# Fitting an antibody to an ArsR family regulator

A lone tryptophan, set in a loop beside a largely helical surface, marked the binding site on the target, an ArsR family transcriptional regulator from Bacteroidales. The binder was an antibody Fv. All structures and effects on binding below were computed, so they are plausible guesses rather than measurements.

Target sequence: MDVNYKIIDTRRIMDYISSCPEAVLVEDIIRHSGADKLRVYPALFELEQSGWLEVTEREELGAPMMVRQQR

Starting antibody: VH: QVQLVQSGAEVKKPGASVKVSCKGSGYTFTKHNMHWVRQAPGQRLEWIGEIFPSIGNTKYNQKFKGRVTLTVDISASTAYMELSSLRSEDTAVYYCARGGAEIPYTFDIWGQGTLVTVSS VL: DVVMTQSPLSLPVTPGEPASISCRSSQSLYLFEGMTFLNWYLQKPGQSPQLLIYGASNRASGVPDRFSGSGSGTDFTLKISRVEAEDVGVYYCMQSLRRPWTFGQGTKVEIK

Predicted structure:
């Protein structure tokens, strides 16, 4: 009975990013994707490492601030 | 009960347009994106595009570039697909399909299909 | 576009016997661990398609356990351990990693 919410939330984040015509704020992903807030940044990291995602703007300390699907 | 109900069959001439409706019921319409898929006789299923109701943004299969428009009427819980400049090759059954919310990137509920026949 | 290729295209079966359907994609559908974007649908005669399997191997709600999916990367298999009369119809694989989302040709399963 192990539902992998990491995988489910990653798909939610991908779907939200894809729904937007331009780069999106990570803050909007947290508010609107339906993914658990605590899973957002880890998922963005994995998506960036996989080449699916591009970080277009970062906060001063390096955390992603704006992202889009790479293509 | 979750249900997608599509408008009835259409017969069109080449060059015309068709607009197919898809009414959702039994769920929160804006929590799920809506996809459109068609199947011509003897051909594989073909993804046309999707619309994200809460934002209104769309993604289209480039094969239909410039000929398809997807819209929604949130107050009526209804999605629409308009296909213009019809050709005989567009004869197909057109389905709306709801994107999964718990399991995104799936089609968890489908409409009954709408036959569009394009003939001279 | 990612090309999806199914085999066989026609699969006559005897009830009670196993069935196996192959699907191959022209590009990997694997993104990272646990993230494979391969789905299976069944279209029974006179009905709309219905979701059977998502993520290559996970059964959708209400799908009997005689259906199982497997595979990774580019090669995928749907198995029915013992075919029942209600299992007839056309089976489609679909990829949802890269738009446009694309389907296989379909495999028609029928009772012989």

Antibody residues carry the prefix H: for the heavy chain or L: for the light chain, and target residues carry none. Numbering is sequential along each chain. Each design made one or more swaps in the parent sequence, meaning the best sequence found up to that point.

## 1. H:F52Y, H:I103L and H:Y105S

The variant carrying H:F52Y, H:I103L and H:Y105S was predicted to engage the target less strongly. In the parent, H:F52 of CDR-H2 rested on S19, while H:I103 of CDR-H3 grazed R11. H:Y105 lay against M14 and D15, hydrogen bonding to their backbone and to S18. Serine probably could not cover the same surface, but the variant's placement was too uncertain to show this. The starting sequence remained the parent.

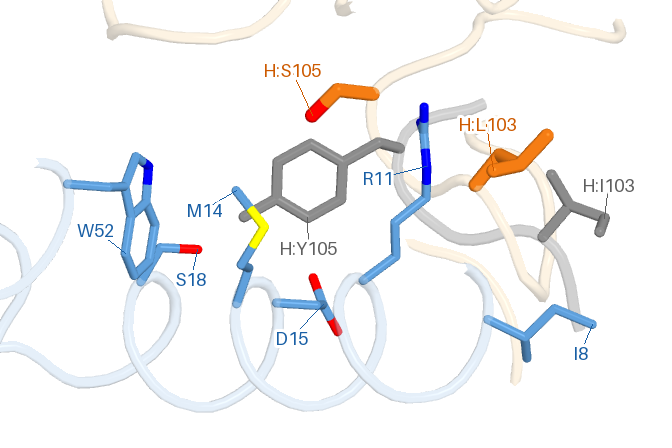
H:Y105S and H:I103L near R11, M14, D15 and S18, with old side chains gray, new ones orange and target residues blue. The close-ups each come from a single predicted structure, whose polar contacts are dashed; the discussion ignores those that don't recur across predictions.

## 2. H:A101Y, H:P104D and L:L97V

The computed effect of H:A101Y, H:P104D and L:L97V on binding was unfavorable. In CDR-H3, H:P104 had sat against R11 and R12, and H:A101 had just reached R12. L:L97 of CDR-L3 had brushed M14 and W52. Although an aspartate might seem suited to two arginines, no reliable pose emerged to support that pairing, and the swaps were dropped.

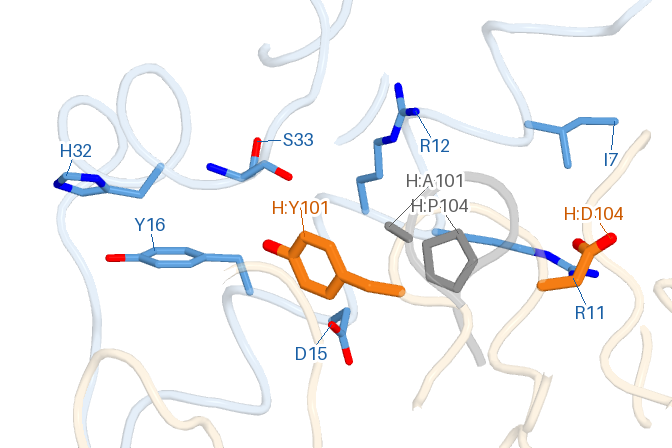
H:P104D and H:A101Y laid onto the parent's pose, near R11, R12 and D15.

## 3. H:P104L and H:Y105S

With H:P104L and H:Y105S, predicted binding weakened. These swaps removed both a rigid proline beside R11 and R12 and a tyrosine spanning M14, D15 and S18. That may have unsettled CDR-H3 in this sequence background, though the new contacts could not be assigned with confidence. The parent sequence stood.

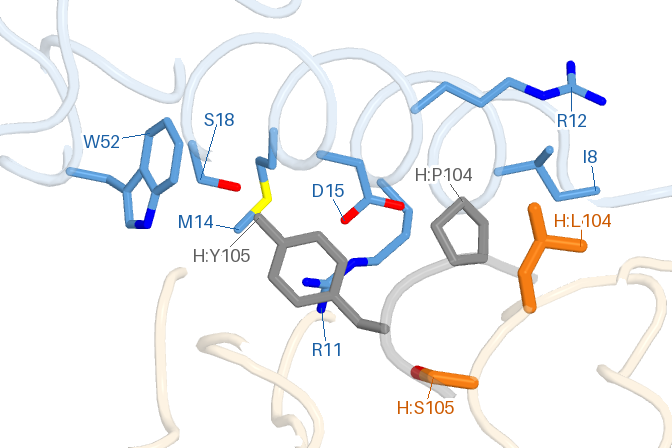
H:P104L and H:Y105S beside R11, R12, M14, D15 and S18.

## 4. L:G55Q

With L:G55Q, the binder was expected to bind less tightly. This CDR-L2 glycine had made only glancing contact with R11. Glycine fits cramped spaces and unusual backbone angles, so glutamine may have crowded or strained the loop. There was no dependable pose to confirm either idea, and the swap was discarded.

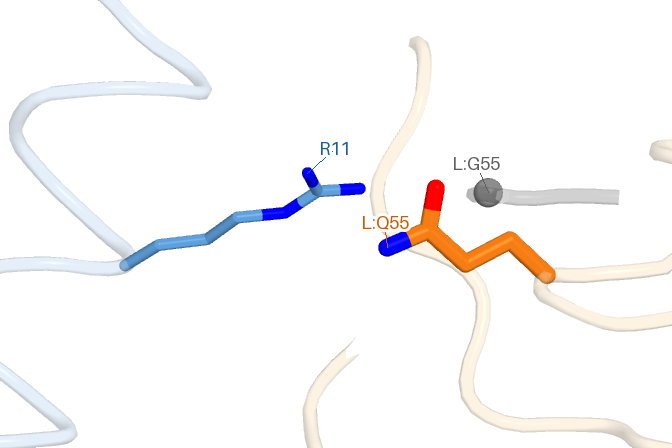
L:G55Q next to the target's R11.

## 5. H:F52Y and H:G100N

Modelled engagement with the target intensified with H:F52Y and H:G100N. The phenylalanine in CDR-H2 had contacted only S19. Tyrosine kept that contact, reached S18 and hydrogen bonded to D15, while nearby H:N57 gained a hydrogen bond to the S18 backbone.

Adding a hydroxyl to a ring plausibly suited this polar patch. Neither H:G100 nor H:N100 held a steady target contact, but an effect on the shape of CDR-H3 could not be excluded, so the credit belonged to the pair. Both swaps entered the parent sequence.

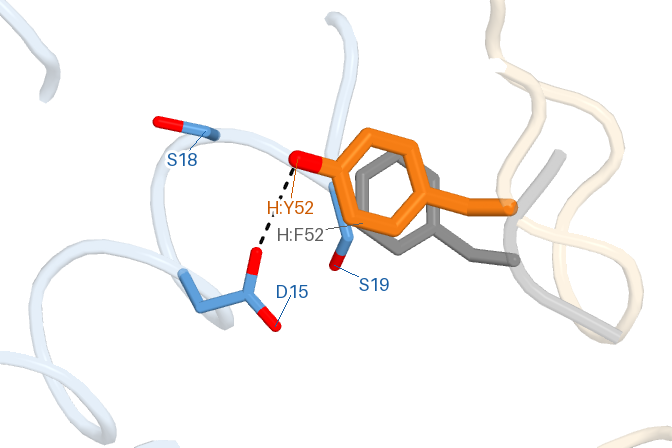
H:F52Y with D15, S18 and S19.

## 6. H:P104L, H:Y105S and L:F32Y

The predicted effect of H:P104L, H:Y105S and L:F32Y was strongly unfavorable. In the new parent, H:P104 lay against R11 and R12 and hydrogen bonded to R11 through its backbone, while H:Y105 still covered M14 and D15. L:F32 of CDR-L1 leaned on E46 and L47, where an added hydroxyl may have been hard to accommodate. The variant could not be placed reliably, leaving the cause open, and it was set aside.

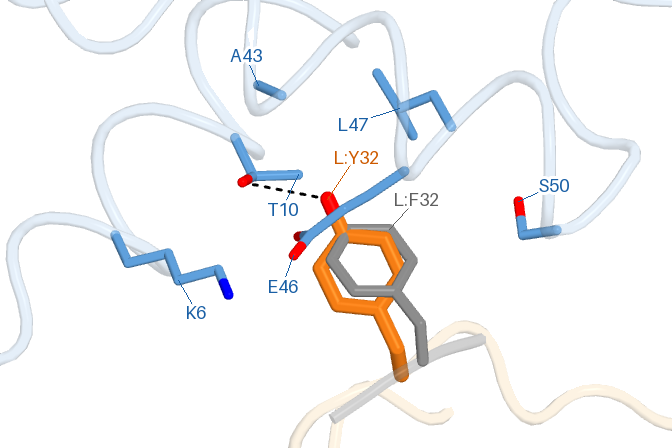
L:F32Y among K6, T10, E46, L47 and S50.

## 7. H:I103L, H:P104L and H:Y105S

With H:I103L, H:P104L and H:Y105S, predicted binding improved greatly, and the antibody shifted on the target. H:L103 gave up the isoleucine's contact with I8. H:L104 settled against I7 and R11, where proline had met R11 and R12. H:S105 left the tyrosine's contacts with M14 and S18 behind, touching R11 and hydrogen bonding to D15.

CDR-H2 adjusted too. H:Y52 left S18, lay against D15 and moved its hydrogen bond to that residue's backbone. H:I55 gained Y16, and H:N57 lost its bond to the S18 backbone.

A small polar residue beside a larger hydrophobic one apparently let CDR-H3 sit differently along the helix. Yet the same H:L104 and H:S105 had appeared in designs 3 and 6, which fared poorly, so the benefit seemed to depend on the surrounding sequence. All three swaps were carried forward.

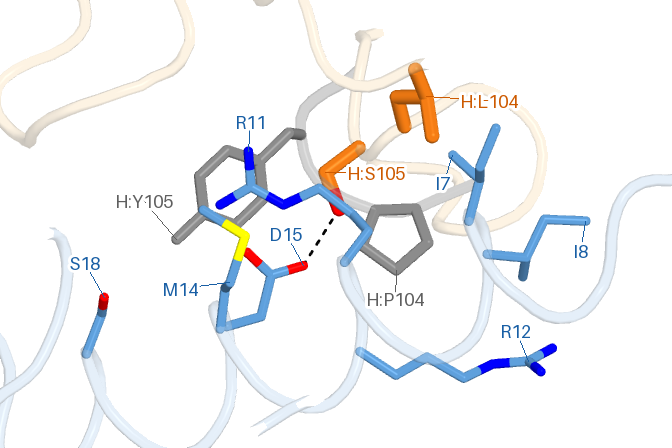
H:P104L and H:Y105S alongside I7, R11, R12, M14 and D15.

## 8. L:L31Y, L:F32T and L:M35L

With L:L31Y, L:F32T and L:M35L in CDR-L1, the binder was expected to bind far less tightly. L:L31 had nestled among M14, S50 and W52. Tyrosine instead met T10, L47 and S50, and hydrogen bonded to the L47 backbone. L:T32 lost the phenylalanine's contacts with E46, L47 and S50, whereas L:L35 preserved those of methionine with I7 and T10. The new contacts probably could not repay the lost hydrophobic packing, and the parent was retained.

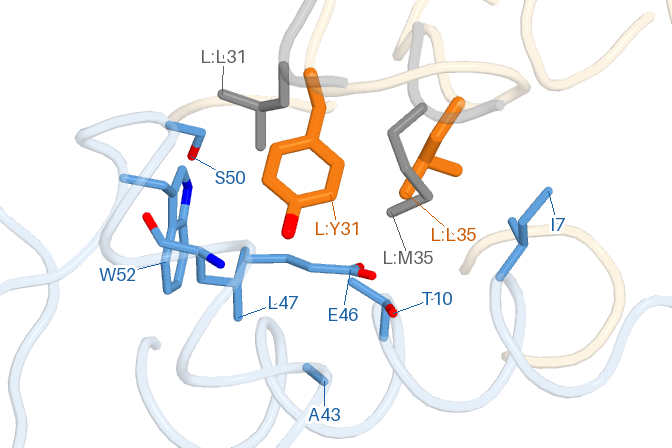
L:L31Y and L:M35L near I7, T10, L47, S50 and W52.

## 9. H:A101Y

The H:A101Y variant's predicted engagement faded. Alanine had only skimmed I8, R11 and R12, whereas tyrosine pressed against R11, R12 and D15. The added contact did not explain the result, though a bulky ring might have restricted these charged residues or screened them from water. Alanine stayed.

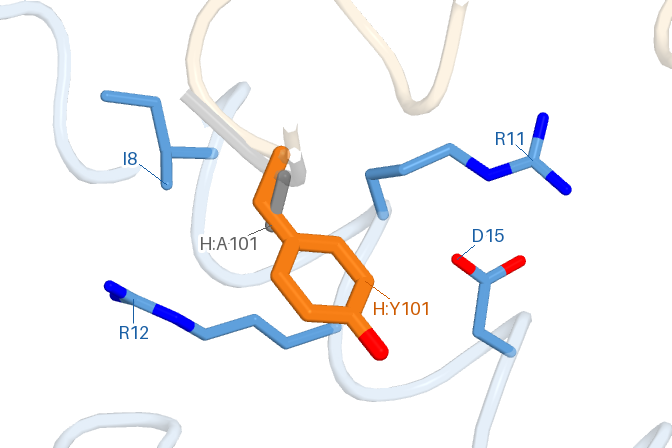
H:A101Y with I8, R11, R12 and D15.

## 10. L:L31N

For L:L31N, the computed effect on binding was unfavorable. Asparagine kept none of leucine's contacts with M14, S50 and W52. Nearby L:E33 gained a salt bridge to K6, but also approached the like-charged E46. Because the two side chains are similar in size, this single swap suggested that the patch beside W52 needed a nonpolar partner. Leucine was kept.

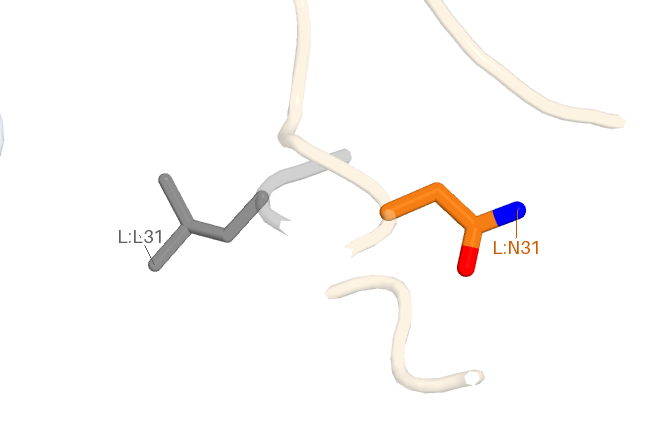
L:L31N with the old binder laid onto the new pose and no target residue close enough to draw.

## 11. L:M35V and L:F37Q

With L:M35V and L:F37Q, modelled binding weakened sharply. In CDR-L1, methionine had spanned I7 and T10, but the shorter valine reached only I7. Phenylalanine had covered R11 and M14, while glutamine merely grazed R11. Thinner hydrophobic cover likely outweighed a new salt bridge from H:E102 to R12 and a new contact between L:F32 and T10. Neither swap was adopted.

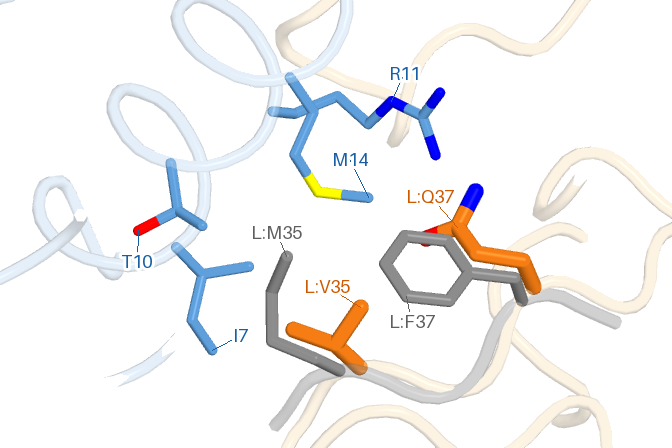
L:M35V and L:F37Q beside I7, T10, R11 and M14.

## 12. L:F37L

With L:F37L, the binder was expected to bind more tightly. Leucine only brushed R11 and M14, against which phenylalanine had rested, but L:F32 gained contacts with I7 and T10. A smaller side chain that remained hydrophobic may have let the rest of CDR-L1 settle against the helix, so the benefit of the swap possibly arose at a neighbor. L:F37L joined the parent sequence.

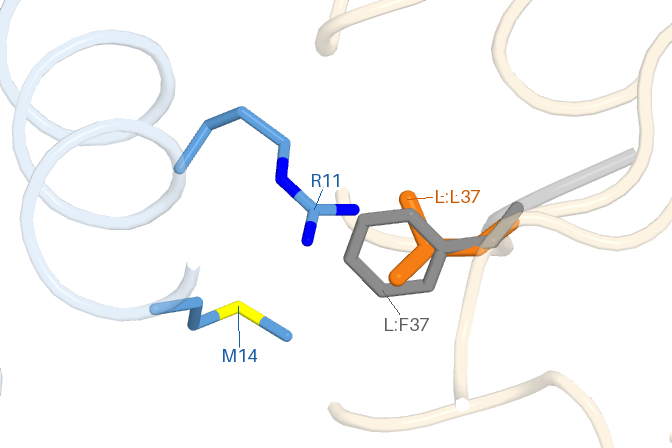
L:F37L with R11 and M14.

## 13. L:S96D

The L:S96D variant's hold on the target was predicted to loosen. This CDR-L3 position hydrogen bonded to R11 through its backbone both before and after, and the added acid formed no salt bridge. Across the interface, H:Y52 lost D15 and S19 and bonded to the backbone of the target's H32. New hydrogen bonds from H:N57 to the S19 backbone and from L:R99 to S18 apparently did not compensate, and serine remained.

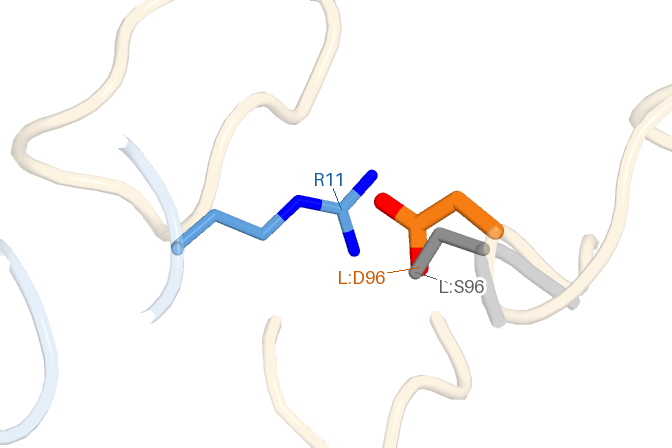
L:S96D next to R11.

## 14. L:S96L and L:R99S

Together, L:S96L and L:R99S had an unfavorable predicted effect. L:L96 preserved the backbone bond to R11. L:R99 had formed a salt bridge with D15 and rested on S18, and serine did neither. H:L104 also lost R11, although H:S105 gained a hydrogen bond to it. Losing the salt bridge plausibly cost more than was saved by removing a positive charge near R11. The parent was unchanged.

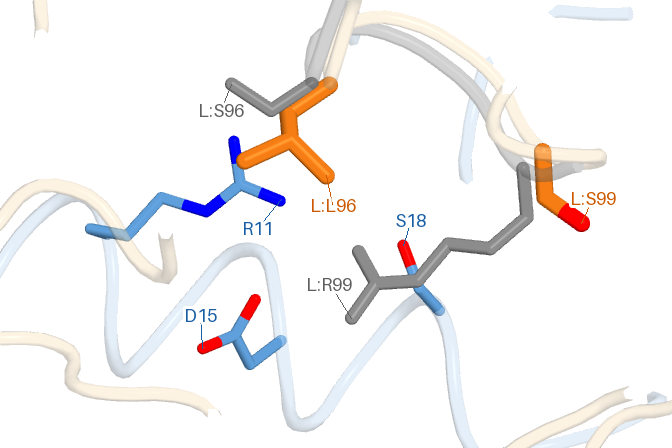
L:R99S and L:S96L near R11, D15 and S18.

## 15. L:L97N

With L:L97N, computed binding weakened. Leucine had lain against W52 and hydrogen bonded to it through the antibody backbone. Asparagine kept that bond and added others to W52 and Q69, but the packing on W52 disappeared, as did that of L:F32 on T10. Interface hydrogen bonds largely replace bonds to water, so they were probably worth less here than covering the tryptophan. The swap was dropped.

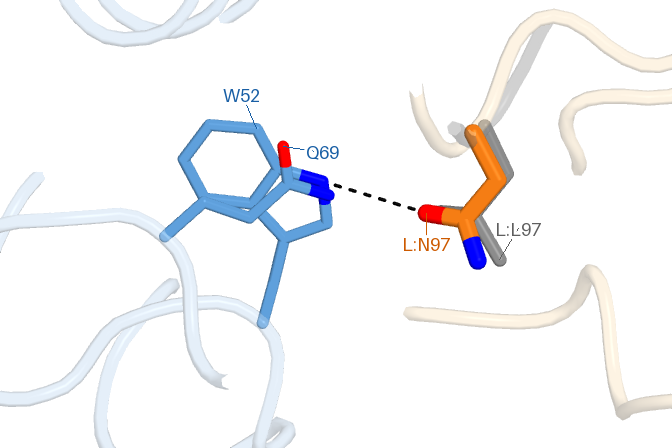
L:L97N with W52 and Q69.

## 16. H:Y52E, H:A101F and L:F32R

With H:Y52E, H:A101F and L:F32R, much looser binding was expected. H:E52 lost the tyrosine's contacts with D15 and S19, perhaps through repulsion from D15. H:F101 pressed on R11 and R12, which alanine had scarcely reached. L:R32 kept T10 and E46 and hydrogen bonded to T10, but lost I7 and came up against the positive K6.

H:K59 and L:L31 gained some packing, while H:I55 lost Y16, H:L104 lost R11, and H:S105 lost its bond to D15. No single swap could be blamed for such widespread change, and none was kept.

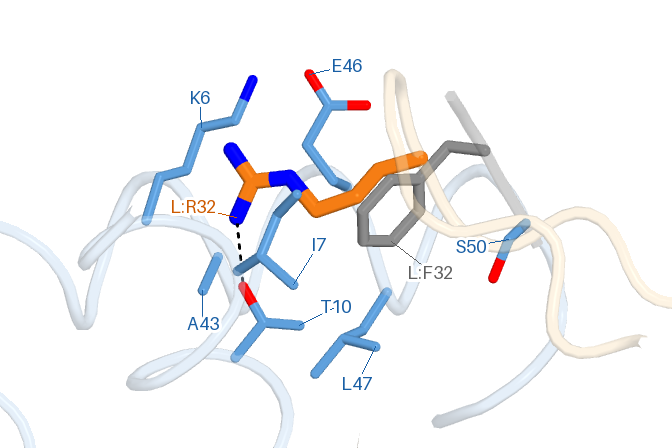
L:F32R among K6, I7, T10 and E46.

## 17. H:S105T, L:S96E and L:R98L

Predicted engagement faded markedly with H:S105T, L:S96E and L:R98L. H:T105 lacked serine's hydrogen bond to D15 and hardly reached R11. L:L98 lost the arginine's bond to the Q70 backbone and only skirted the target's C-terminal residues. L:E96 exchanged a backbone bond to R11 for a salt bridge, and L:R99 gained a bond to S18, but H:Y52 and H:N57 lost their hydrogen bonds. The disturbed polar network seemed to outweigh the new charge pair, so the parent stood.

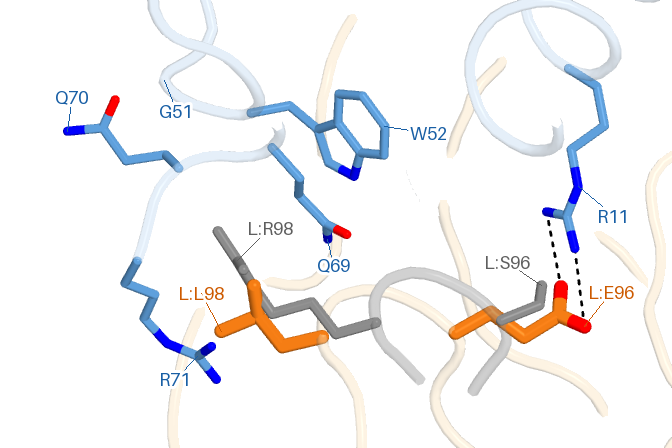
L:R98L and L:S96E with R11, W52, Q69, Q70 and R71.

## 18. H:K31S and H:T106A

The computed effect of H:K31S and H:T106A on binding was essentially null. Neither position, in CDR-H1 and CDR-H3 respectively, held a lasting target contact before or after, which fitted the outcome. L:S96 gained a hydrogen bond to R11 without evident benefit, and the swaps were not carried forward.

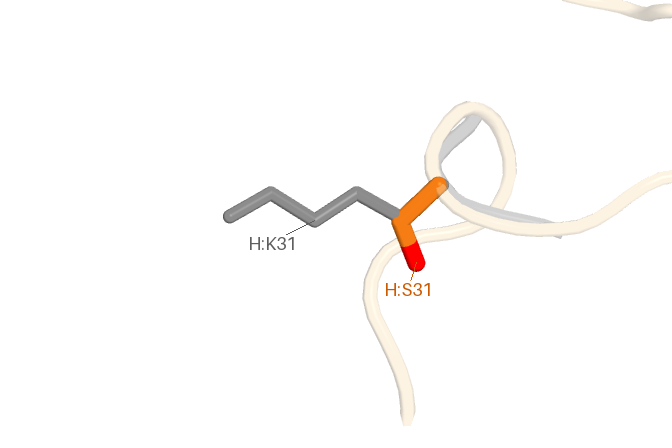
H:K31S, with no target residue near enough to draw.

## What this target wanted from a binder

The best sequence overall was design 12, which carried H:F52Y, H:G100N, H:I103L, H:P104L, H:Y105S and L:F37L. It was predicted to bind far better than the starting antibody, and its interface was modelled with confidence.

Final antibody: VH: QVQLVQSGAEVKKPGASVKVSCKGSGYTFTKHNMHWVRQAPGQRLEWIGEIYPSIGNTKYNQKFKGRVTLTVDISASTAYMELSSLRSEDTAVYYCARGNAELLSTFDIWGQGTLVTVSS VL: DVVMTQSPLSLPVTPGEPASISCRSSQSLYLFEGMTLLNWYLQKPGQSPQLLIYGASNRASGVPDRFSGSGSGTDFTLKISRVEAEDVGVYYCMQSLRRPWTFGQGTKVEIK

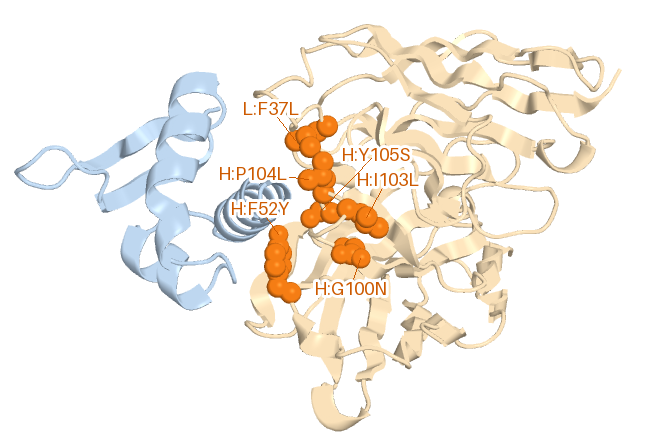
The whole final complex, with the target pale blue, the binder pale orange and side chains that differ from the start as orange spheres.

The predictions favored hydrophobic cover on one side of the site. L:L31 and L:L97 flanked W52, while L:F32, L:M35 and H:L104 together covered I7, T10, R11 and M14. Beside them, the smaller L:L37 was preferred to phenylalanine.

Around D15, S18 and S19, they favored hydrogen bond donors and a complementary charge. H:Y52, H:S105 and L:R99 converged on D15, and H:N57 bonded to S19. Elsewhere, L:R98 held the Q70 backbone. H:L103, H:L104 and H:S105 were favored only as a group, in a sequence that already carried H:Y52 and H:N100.

The predictions argued against asparagine in place of either leucine at W52, an aromatic ring at H:A101, and an acid at L:S96 despite the nearby R11. Glutamine at L:G55 was disfavored in the starting sequence, as were charges at H:Y52 and L:F32 in a later combination. Overall, they favored preserving the nonpolar packing and the network around D15 over adding a hydrogen bond or salt bridge at their expense.